# Designing a minibinder against Pseudoalteromonas ElaA

The target is the ElaA protein from Pseudoalteromonas, or possibly one domain of it, and the binder is a 63-residue minibinder.

Target sequence: MQWQCKKFLELDVSTLFTLMKARVDVFVVEQACPYPELDEVDRALDTHHIYATVDGRIAAYARVYTQTAECIAIGRVLVTEPYRGKGLAATLMEKSIEVARGYGSGTSIKLSAQAYLRSFYAQQGFTCVGEPYLEDGIEHQDMILTCEAM

Starting binder: REIDFQPLTVIEEDGKYYVRLGIKRFEVSKEEYEIVKRLKETNDSERLLEVYNKYVDKIPFNR

The two are predicted to dock like this:
């Protein structure tokens, strides 16, 4: 299993296609959720694409990007079906947090968790902020990891 | 509490048994269904966390 972290301009077109296809296959097709999955965050110059490959196939993916001057976001967190049940989601989050911390000291890391995953992100050190809300019919909870929590 | 197990539930439907985590359910054996059901009834937090993590690891994750 080989881990990579690349900015948009560091990705070749074949790799970019493979990453975006994996996201569409999981979030739109598997989860049966029609959504414009790709957005401008994907090609923002400071966005990092973090992914694991096995024989050219995507096993895991997340993106890390500047949301505000004080806040770095982690999103599009996925593990593809053949690689589930192997602890890969926790590894992906550890690597994504490390990348997010590279953006600068004193920044917070934020994510919009589906509420049923709250305990998973809590084990990674995230804490809840604000009230739960509905997005696409699914309850969500914003969660934050401060630079001092590590 | 930072850790809770409310999203982890069990379902019996049409002669089949499931463990549900939030919006995703997984068909399981009757034996596994009864184990998880008993853990929920007795509020065995340590074993419930293990089951929770097992099923979290089986989902595609978070947009």
């Amino acid at each position: 299993m080989q881990w990579q972290c690349k900015k948009f301009l560091e990705l070749d077109v074949s790799t970019l296609f493979t990453l975006m296809k994996a996201r569409v296959d999981v979030f739109v097709v598997e989860q049966a959720c029609p959504y414009p999955e790709l957005d401008e965050v994907d090609r923002a110059l400071d966005t990092h694409h973090i992914y694991a490959t096995v024989d050219g196939r995507i096993a895991a993916y997340a993106r890390v990007y500047t949301q505000t001057a004080e806040c770095i976001a982690i999103g599009r967190v996925l593990v593809t079906e053949p690689y589930r049940g192997k602890g890969l989601a926790a590894t992906l989050m550890e690597k994504s947090i490390e990348v997010a911390r590279g953006y600068g000291s004193g920044t917070s890391i934020k994510l919009s968790a589906q509420a049923y995953l709250r305990s998973f992100y809590a084990q990674q050190g995230f804490t809840c902020v604000g009230e739960p809300y509905l997005e696409d019919g699914i309850e969500h909870q914003d969660m934050i990891l401060t630079c001092e929590a590590m | 509490r930072e850790i809770d197990f409310q999203p982890l539930t069990v379902i019996e439907e049409d002669g089949k048994y499931y463990v549900r985590l939030g919006i995703k359910r997984f068909e399981v054996s009757k034996e596994e269904y009864e184990i998880v059901k008993r853990l929920k009834e007795t509020n065995d937090s340590e074993r419930l966390l293990e089951v929770y993590n097992k099923y979290v690891d089986k989902i595609p994750f978070n947009r």

The site combines a helical surface, running from target Y116 to Q123, with a neighbouring region that includes F27, the R76–V79 loop and the R84–G87 loop. The binder meets it with its second helix, its C-terminal tail and a few residues nearer its N-terminus.

All structures and outcomes here are a model's predictions, plausible but untested by experiment. Each mutant is made from, and compared with, the best design so far, called the incumbent.

## 1. V56Y

Predicted binding after V56Y deteriorates sharply. Binder V56, in the second helix, rests against target L117 and F120. With tyrosine there, the model finds no reliable placement for the binder, perhaps because the ring is too large for the space. Valine stays.

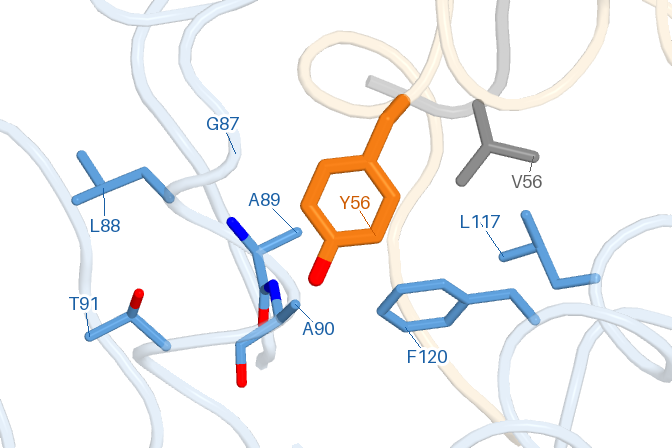
V56Y laid onto the earlier pose near target L88, A89, L117 and F120, with the old side chain gray, the new one orange and target residues blue. Only one of the repeated predictions is pictured each time, with dashes for its possible hydrogen bonds; some don't hold up in repeat predictions, and the text doesn't count them.

## 2. G22S, L49D, I59V and R63Q

The computed verdict on G22S, L49D, I59V and R63Q together is reduced binding. In the incumbent, G22 grazes target Y116, L49 lies against Q123, I59 contacts Y116 and L117, and R63 forms a salt bridge with E37. Glutamine lacks the charge for that bridge, but the mutant's pose is uncertain and no single change can be blamed. None is kept.

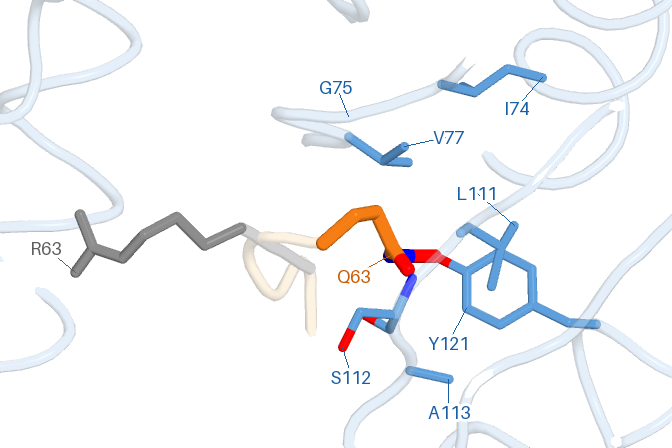
R63Q with target G75, V77, S112 and Y121.

## 3. I59E

As a result of I59E, predicted affinity decreases steeply. I59, in the binder's tail, covers target Y116 and L117. Glutamate would bring a charge against these largely nonpolar side chains, which may explain why no dependable pose emerges. Isoleucine remains.

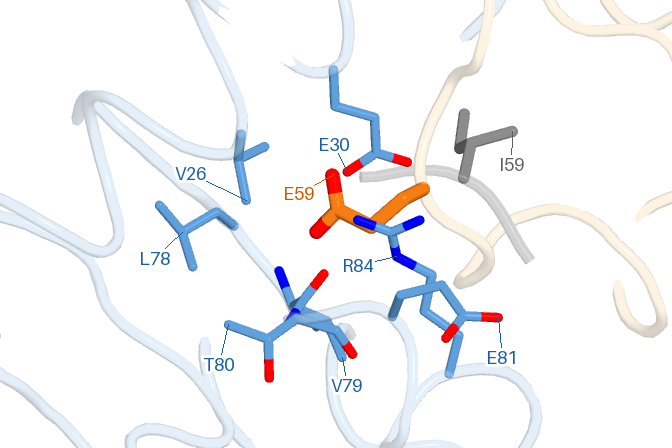
I59E laid onto the earlier pose, near target E30, V79, E81 and R84.

## 4. N62Q

Modelled binding after N62Q improves greatly. Tail residue N62 pairs its backbone with target V77, hydrogen-bonds to the backbone of S112 and Q114, and touches L117 and Y121. Glutamine keeps all of this, adds packing against A113 and Q114, and hydrogen-bonds to Y121.

The amide group is the same, but an extra methylene apparently lets it reach further into the site. Although binder R63 loses a backbone hydrogen bond to target R76, this mutant becomes the incumbent.

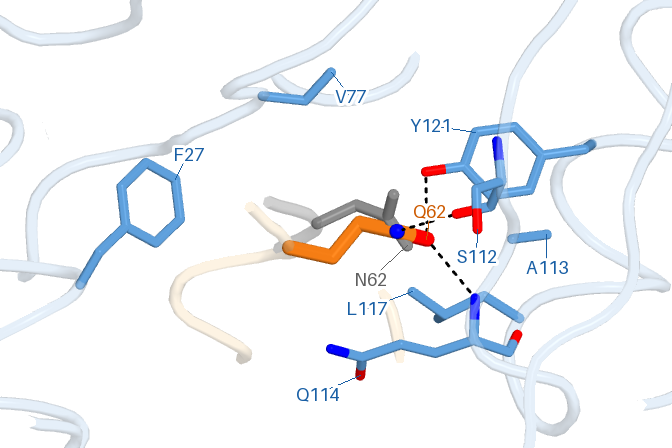
N62Q among target V77, S112, A113, Q114, L117 and Y121.

## 5. Y52V

The predicted verdict on Y52V is greatly reduced binding. From the second helix, binder Y52 lies against target S119 and F120 and hydrogen-bonds to the backbone of Y116 and F120. Valine has neither the reach nor the hydroxyl, a likely reason that the complex can no longer be modelled with confidence. The change is dropped.

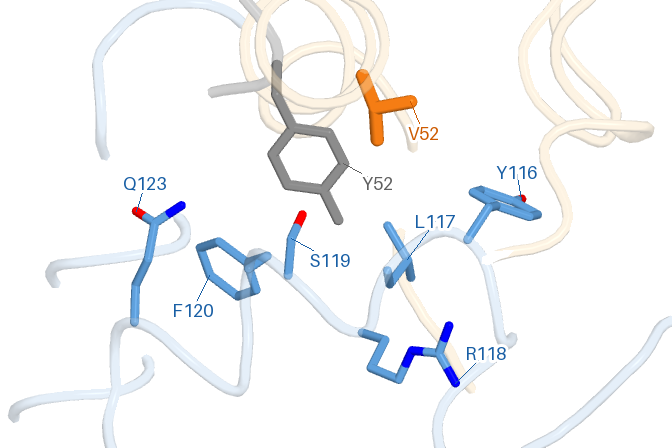
Y52V beside target Y116, S119, F120 and Q123.

## 6. K24H

As a result of K24H, predicted affinity increases. K24, on the binder's third strand, only brushes target Y116, whereas histidine both stacks up against it and hydrogen-bonds to it. A compact polar ring plausibly suits tyrosine better than a flexible lysine does.

Elsewhere, binder E2 gains contact with target R118, while I23 loses I138 and I59 loses Y116. H24 is carried forward.

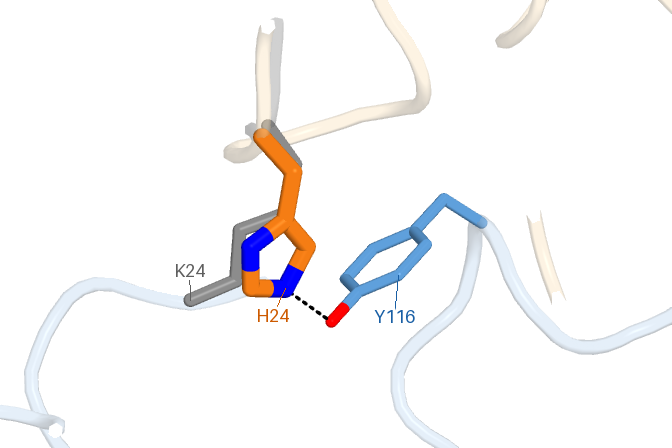
K24H next to target Y116.

## 7. E2Y, L21W, F61V and R63V

Predicted binding after E2Y, L21W, F61V and R63V deteriorates severely. Beforehand, E2 touches target R118 and C128, and L21 touches Y116. F61 sits among V77, A89, L117, F120 and Y121, while R63 engages F27, Y35, E37 and R76. Shrinking both tail residues could be costly, but with simultaneous changes and no trustworthy pose, the cause is unresolved. The incumbent stands.

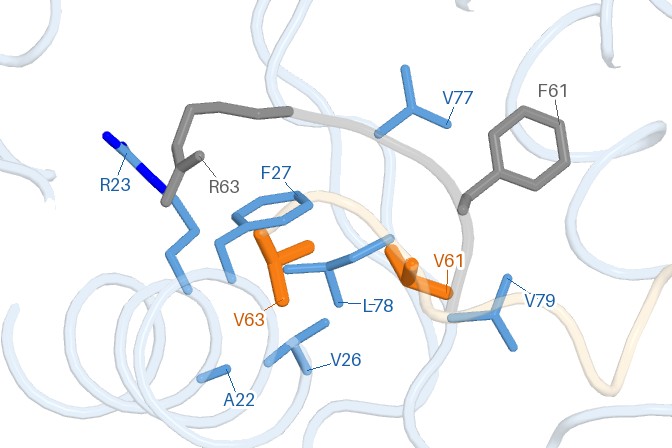
R63V and F61V laid onto the earlier pose, near target V26, F27, V77 and L78.

## 8. I3L, F5L, K58L and F61I

The computed verdict on I3L, F5L, K58L and F61I is improved binding. L3 keeps isoleucine's contact with target S119, and L5 skims S119 where phenylalanine had no lasting contact. At the end of the second helix, L58 lightly touches G85 as well as R84. I61 holds on to V77 and A89 but gives up L117, F120, Y121 and a backbone hydrogen bond to Q31.

Binder R63 regains its backbone hydrogen bond to target R76, while E2 loses its packing and I59 loses a backbone hydrogen bond to R84. These contacts do not readily explain the gain, and no change earns the credit alone. The whole set enters the incumbent.

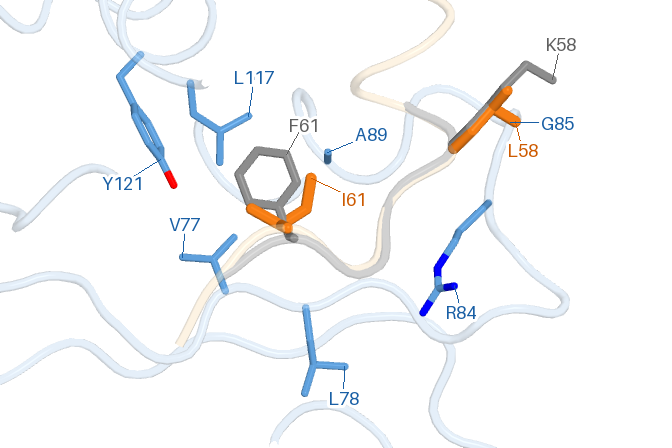
F61I and K58L with target V77, R84, G85, A89 and L117.

## 9. R63W

As a result of R63W, modelled affinity falls heavily. The binder's terminal arginine lies along target F27, Y35 and R76, hydrogen-bonds with F27 and R76, and pairs with E37, though it also sits near R76's like charge. Tryptophan abandons this network and touches G75 and S112 instead.

The disruption spreads: binder P60 loses Q31 and V79, and Q62 loses its bond to S112. Arginine's length and charge seem to help position the whole tail, and it is retained.

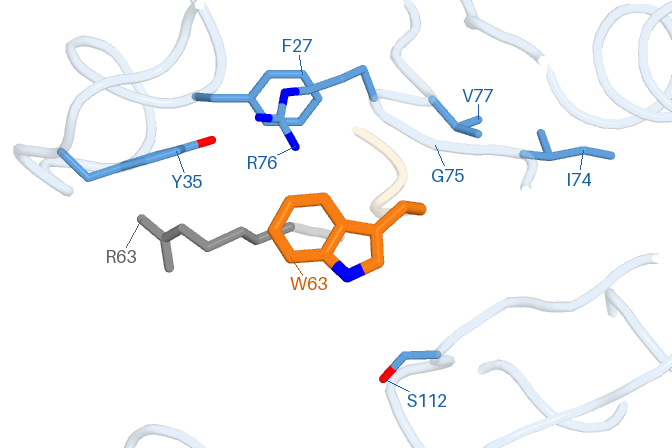
R63W, with the old binder laid onto the new pose, near target F27, Y35, G75, R76 and S112.

## 10. L3K

Predicted binding after L3K deteriorates. L3, in the binder's N-terminal loop, rests on target S119, but lysine makes no persistent contact. Neighbouring binder D4 also loses its salt bridge with R118 and its backbone hydrogen bond to S119. A charged side chain may prefer solvent and loosen this segment. Leucine stays.

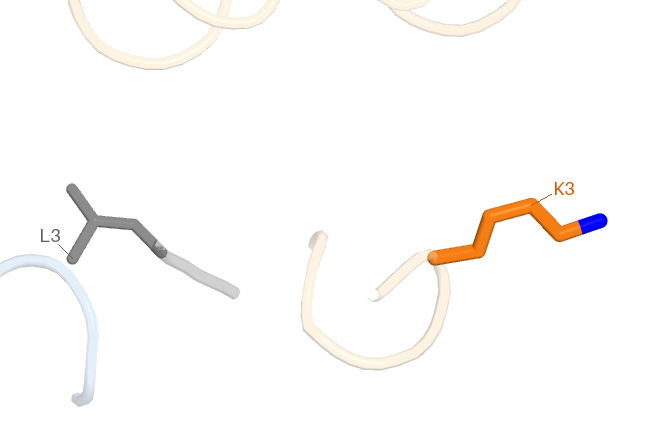
L3K, with the old binder laid onto the new pose and no target residue near enough to draw.

## 11. Y52M

The modelled verdict on Y52M is much weaker binding. Methionine still packs against target S119 and F120, but tyrosine's hydrogen bonds to the backbone of Y116 and F120 disappear, and binder L3 slips off S119. Taken with Y52V, this suggests that hydrophobic contact alone cannot replace the ring and its hydroxyl. Y52 is kept.

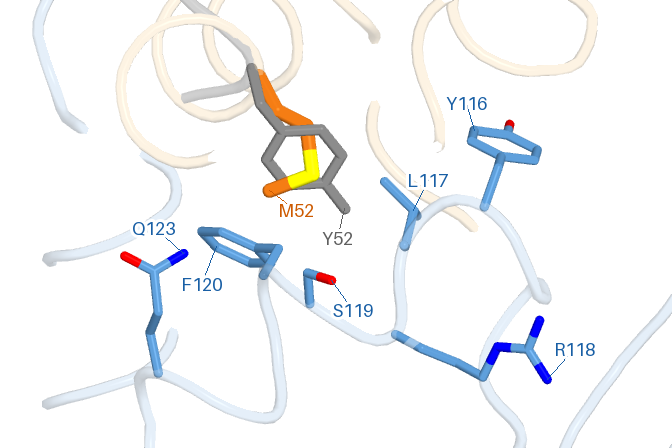
Y52M against target Y116, S119 and F120.

## 12. I61S

As a result of I61S, predicted affinity drops sharply. Binder I61 contacts the nonpolar target residues V77 and A89. Serine instead touches F27 and L78 and makes a backbone hydrogen bond to Q31. New contacts need not be equivalent ones: serine is probably too small and polar to fill a spot that accepts phenylalanine or isoleucine. The incumbent is unchanged.

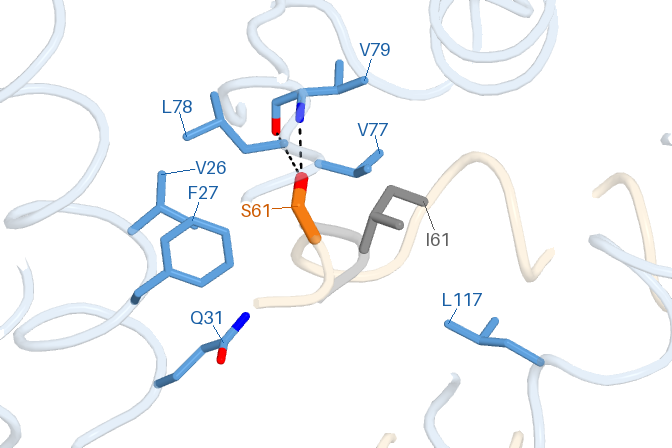
I61S near target F27, Q31, V77 and L78.

## 13. L5H, I23M, D57Y and I61W

Computed binding after L5H, I23M, D57Y and I61W deteriorates greatly. In the incumbent, L5 grazes target S119, I23 touches Y116 and I138, D57 hydrogen-bonds to the G85–G87 backbone, and I61 meets V77 and A89. Large rings at 57 and 61 might crowd the interface, but the mutant has no well-defined pose and the effects cannot be separated. All are discarded.

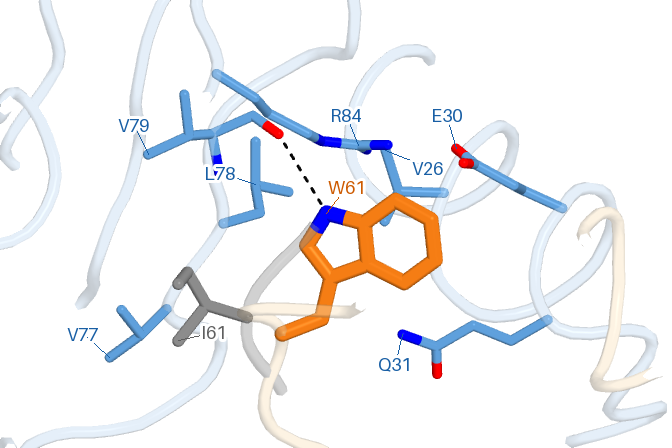
I61W near target Q31, V77, L78, V79 and R84.

## 14. L3N

The predicted verdict on L3N is reduced binding. Like lysine, asparagine fails to maintain the binder's contact with target S119. Since it is neutral, charge cannot be the whole explanation at this position, and the loss of a nonpolar side chain better fits both results. L3 remains.

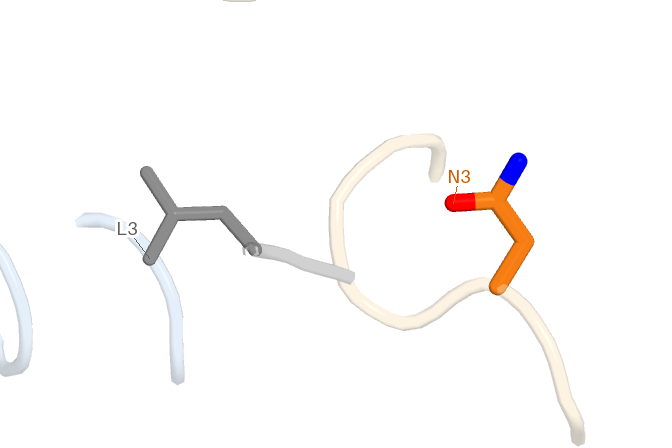
L3N, with the old binder laid onto the new pose and no target residue within drawing range.

## 15. Q62N

As a result of Q62N, expected affinity decreases greatly. Asparagine keeps the bonds to the target backbone at V77, S112 and Q114, but loses the packing against A113 and Q114 and the hydrogen bond to Y121. Binder R63 is no longer close to R76's like charge, yet this does not compensate. The reversal mirrors mutant 4 and supports the importance of side-chain length. Glutamine is retained.

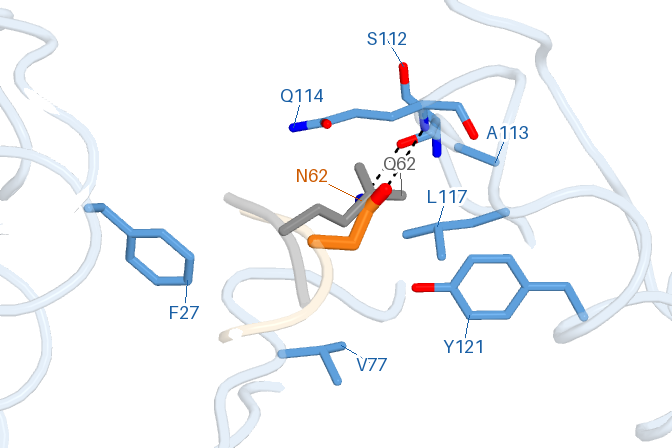
Q62N among target S112, A113, Q114 and Y121.

## 16. D57H

Predicted binding after D57H deteriorates steeply. D57, near the end of the binder's second helix, hydrogen-bonds to the backbone of target G85, K86 and G87. Histidine keeps the backbone-to-backbone bond with G85 and touches G87, but loses those side-chain bonds. A small carboxylate is well suited to accepting hydrogen bonds from consecutive backbone NH groups, which a bulkier ring probably cannot match. Aspartate stays.

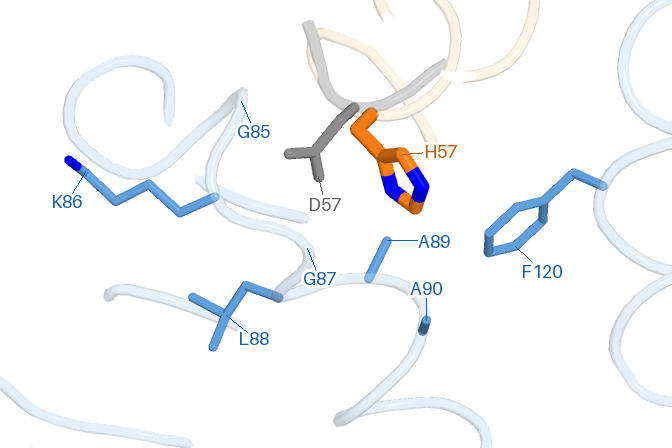
D57H beside target G85, K86 and G87.

## The final design and what the target wants

The best design is mutant 8, which carries I3L, F5L, K24H, K58L, F61I and N62Q. It is predicted to bind far better than the starting binder, with a confidently modelled interface.

Final binder: RELDLQPLTVIEEDGKYYVRLGIHRFEVSKEEYEIVKRLKETNDSERLLEVYNKYVDLIPIQR

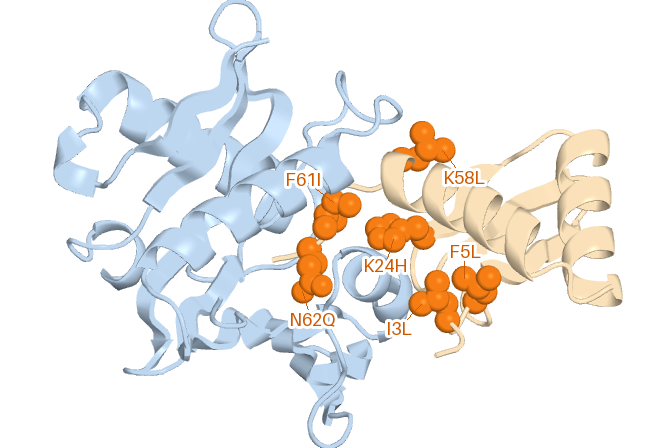
The whole final complex, with the target pale blue, the binder pale orange and side chains that differ from the start as orange spheres.

In the binder's tail, the predictions favor a nonpolar residue such as isoleucine at 59, a substantial hydrophobic side chain at 61 against target V77 and A89, glutamine at 62 to reach Y121, and arginine at 63 to pair with E37. In the second helix, they favor tyrosine at 52 for the Y116–F120 backbone, compact valine at 56 against L117 and F120, and aspartate at 57 for the G85–G87 loop. Histidine at 24 beside Y116 and an aliphatic residue at 3 beside S119 add support.

The predictions argue against polar residues at binder positions 3 and 61, negative charge at 59, a shorter amide at 62, and bulky rings at 56, 57 or 63. Above all, they discourage giving up the side chains at 52, 57, 62 and 63 that hydrogen-bond to the target's backbone, even for replacements that still touch the surface.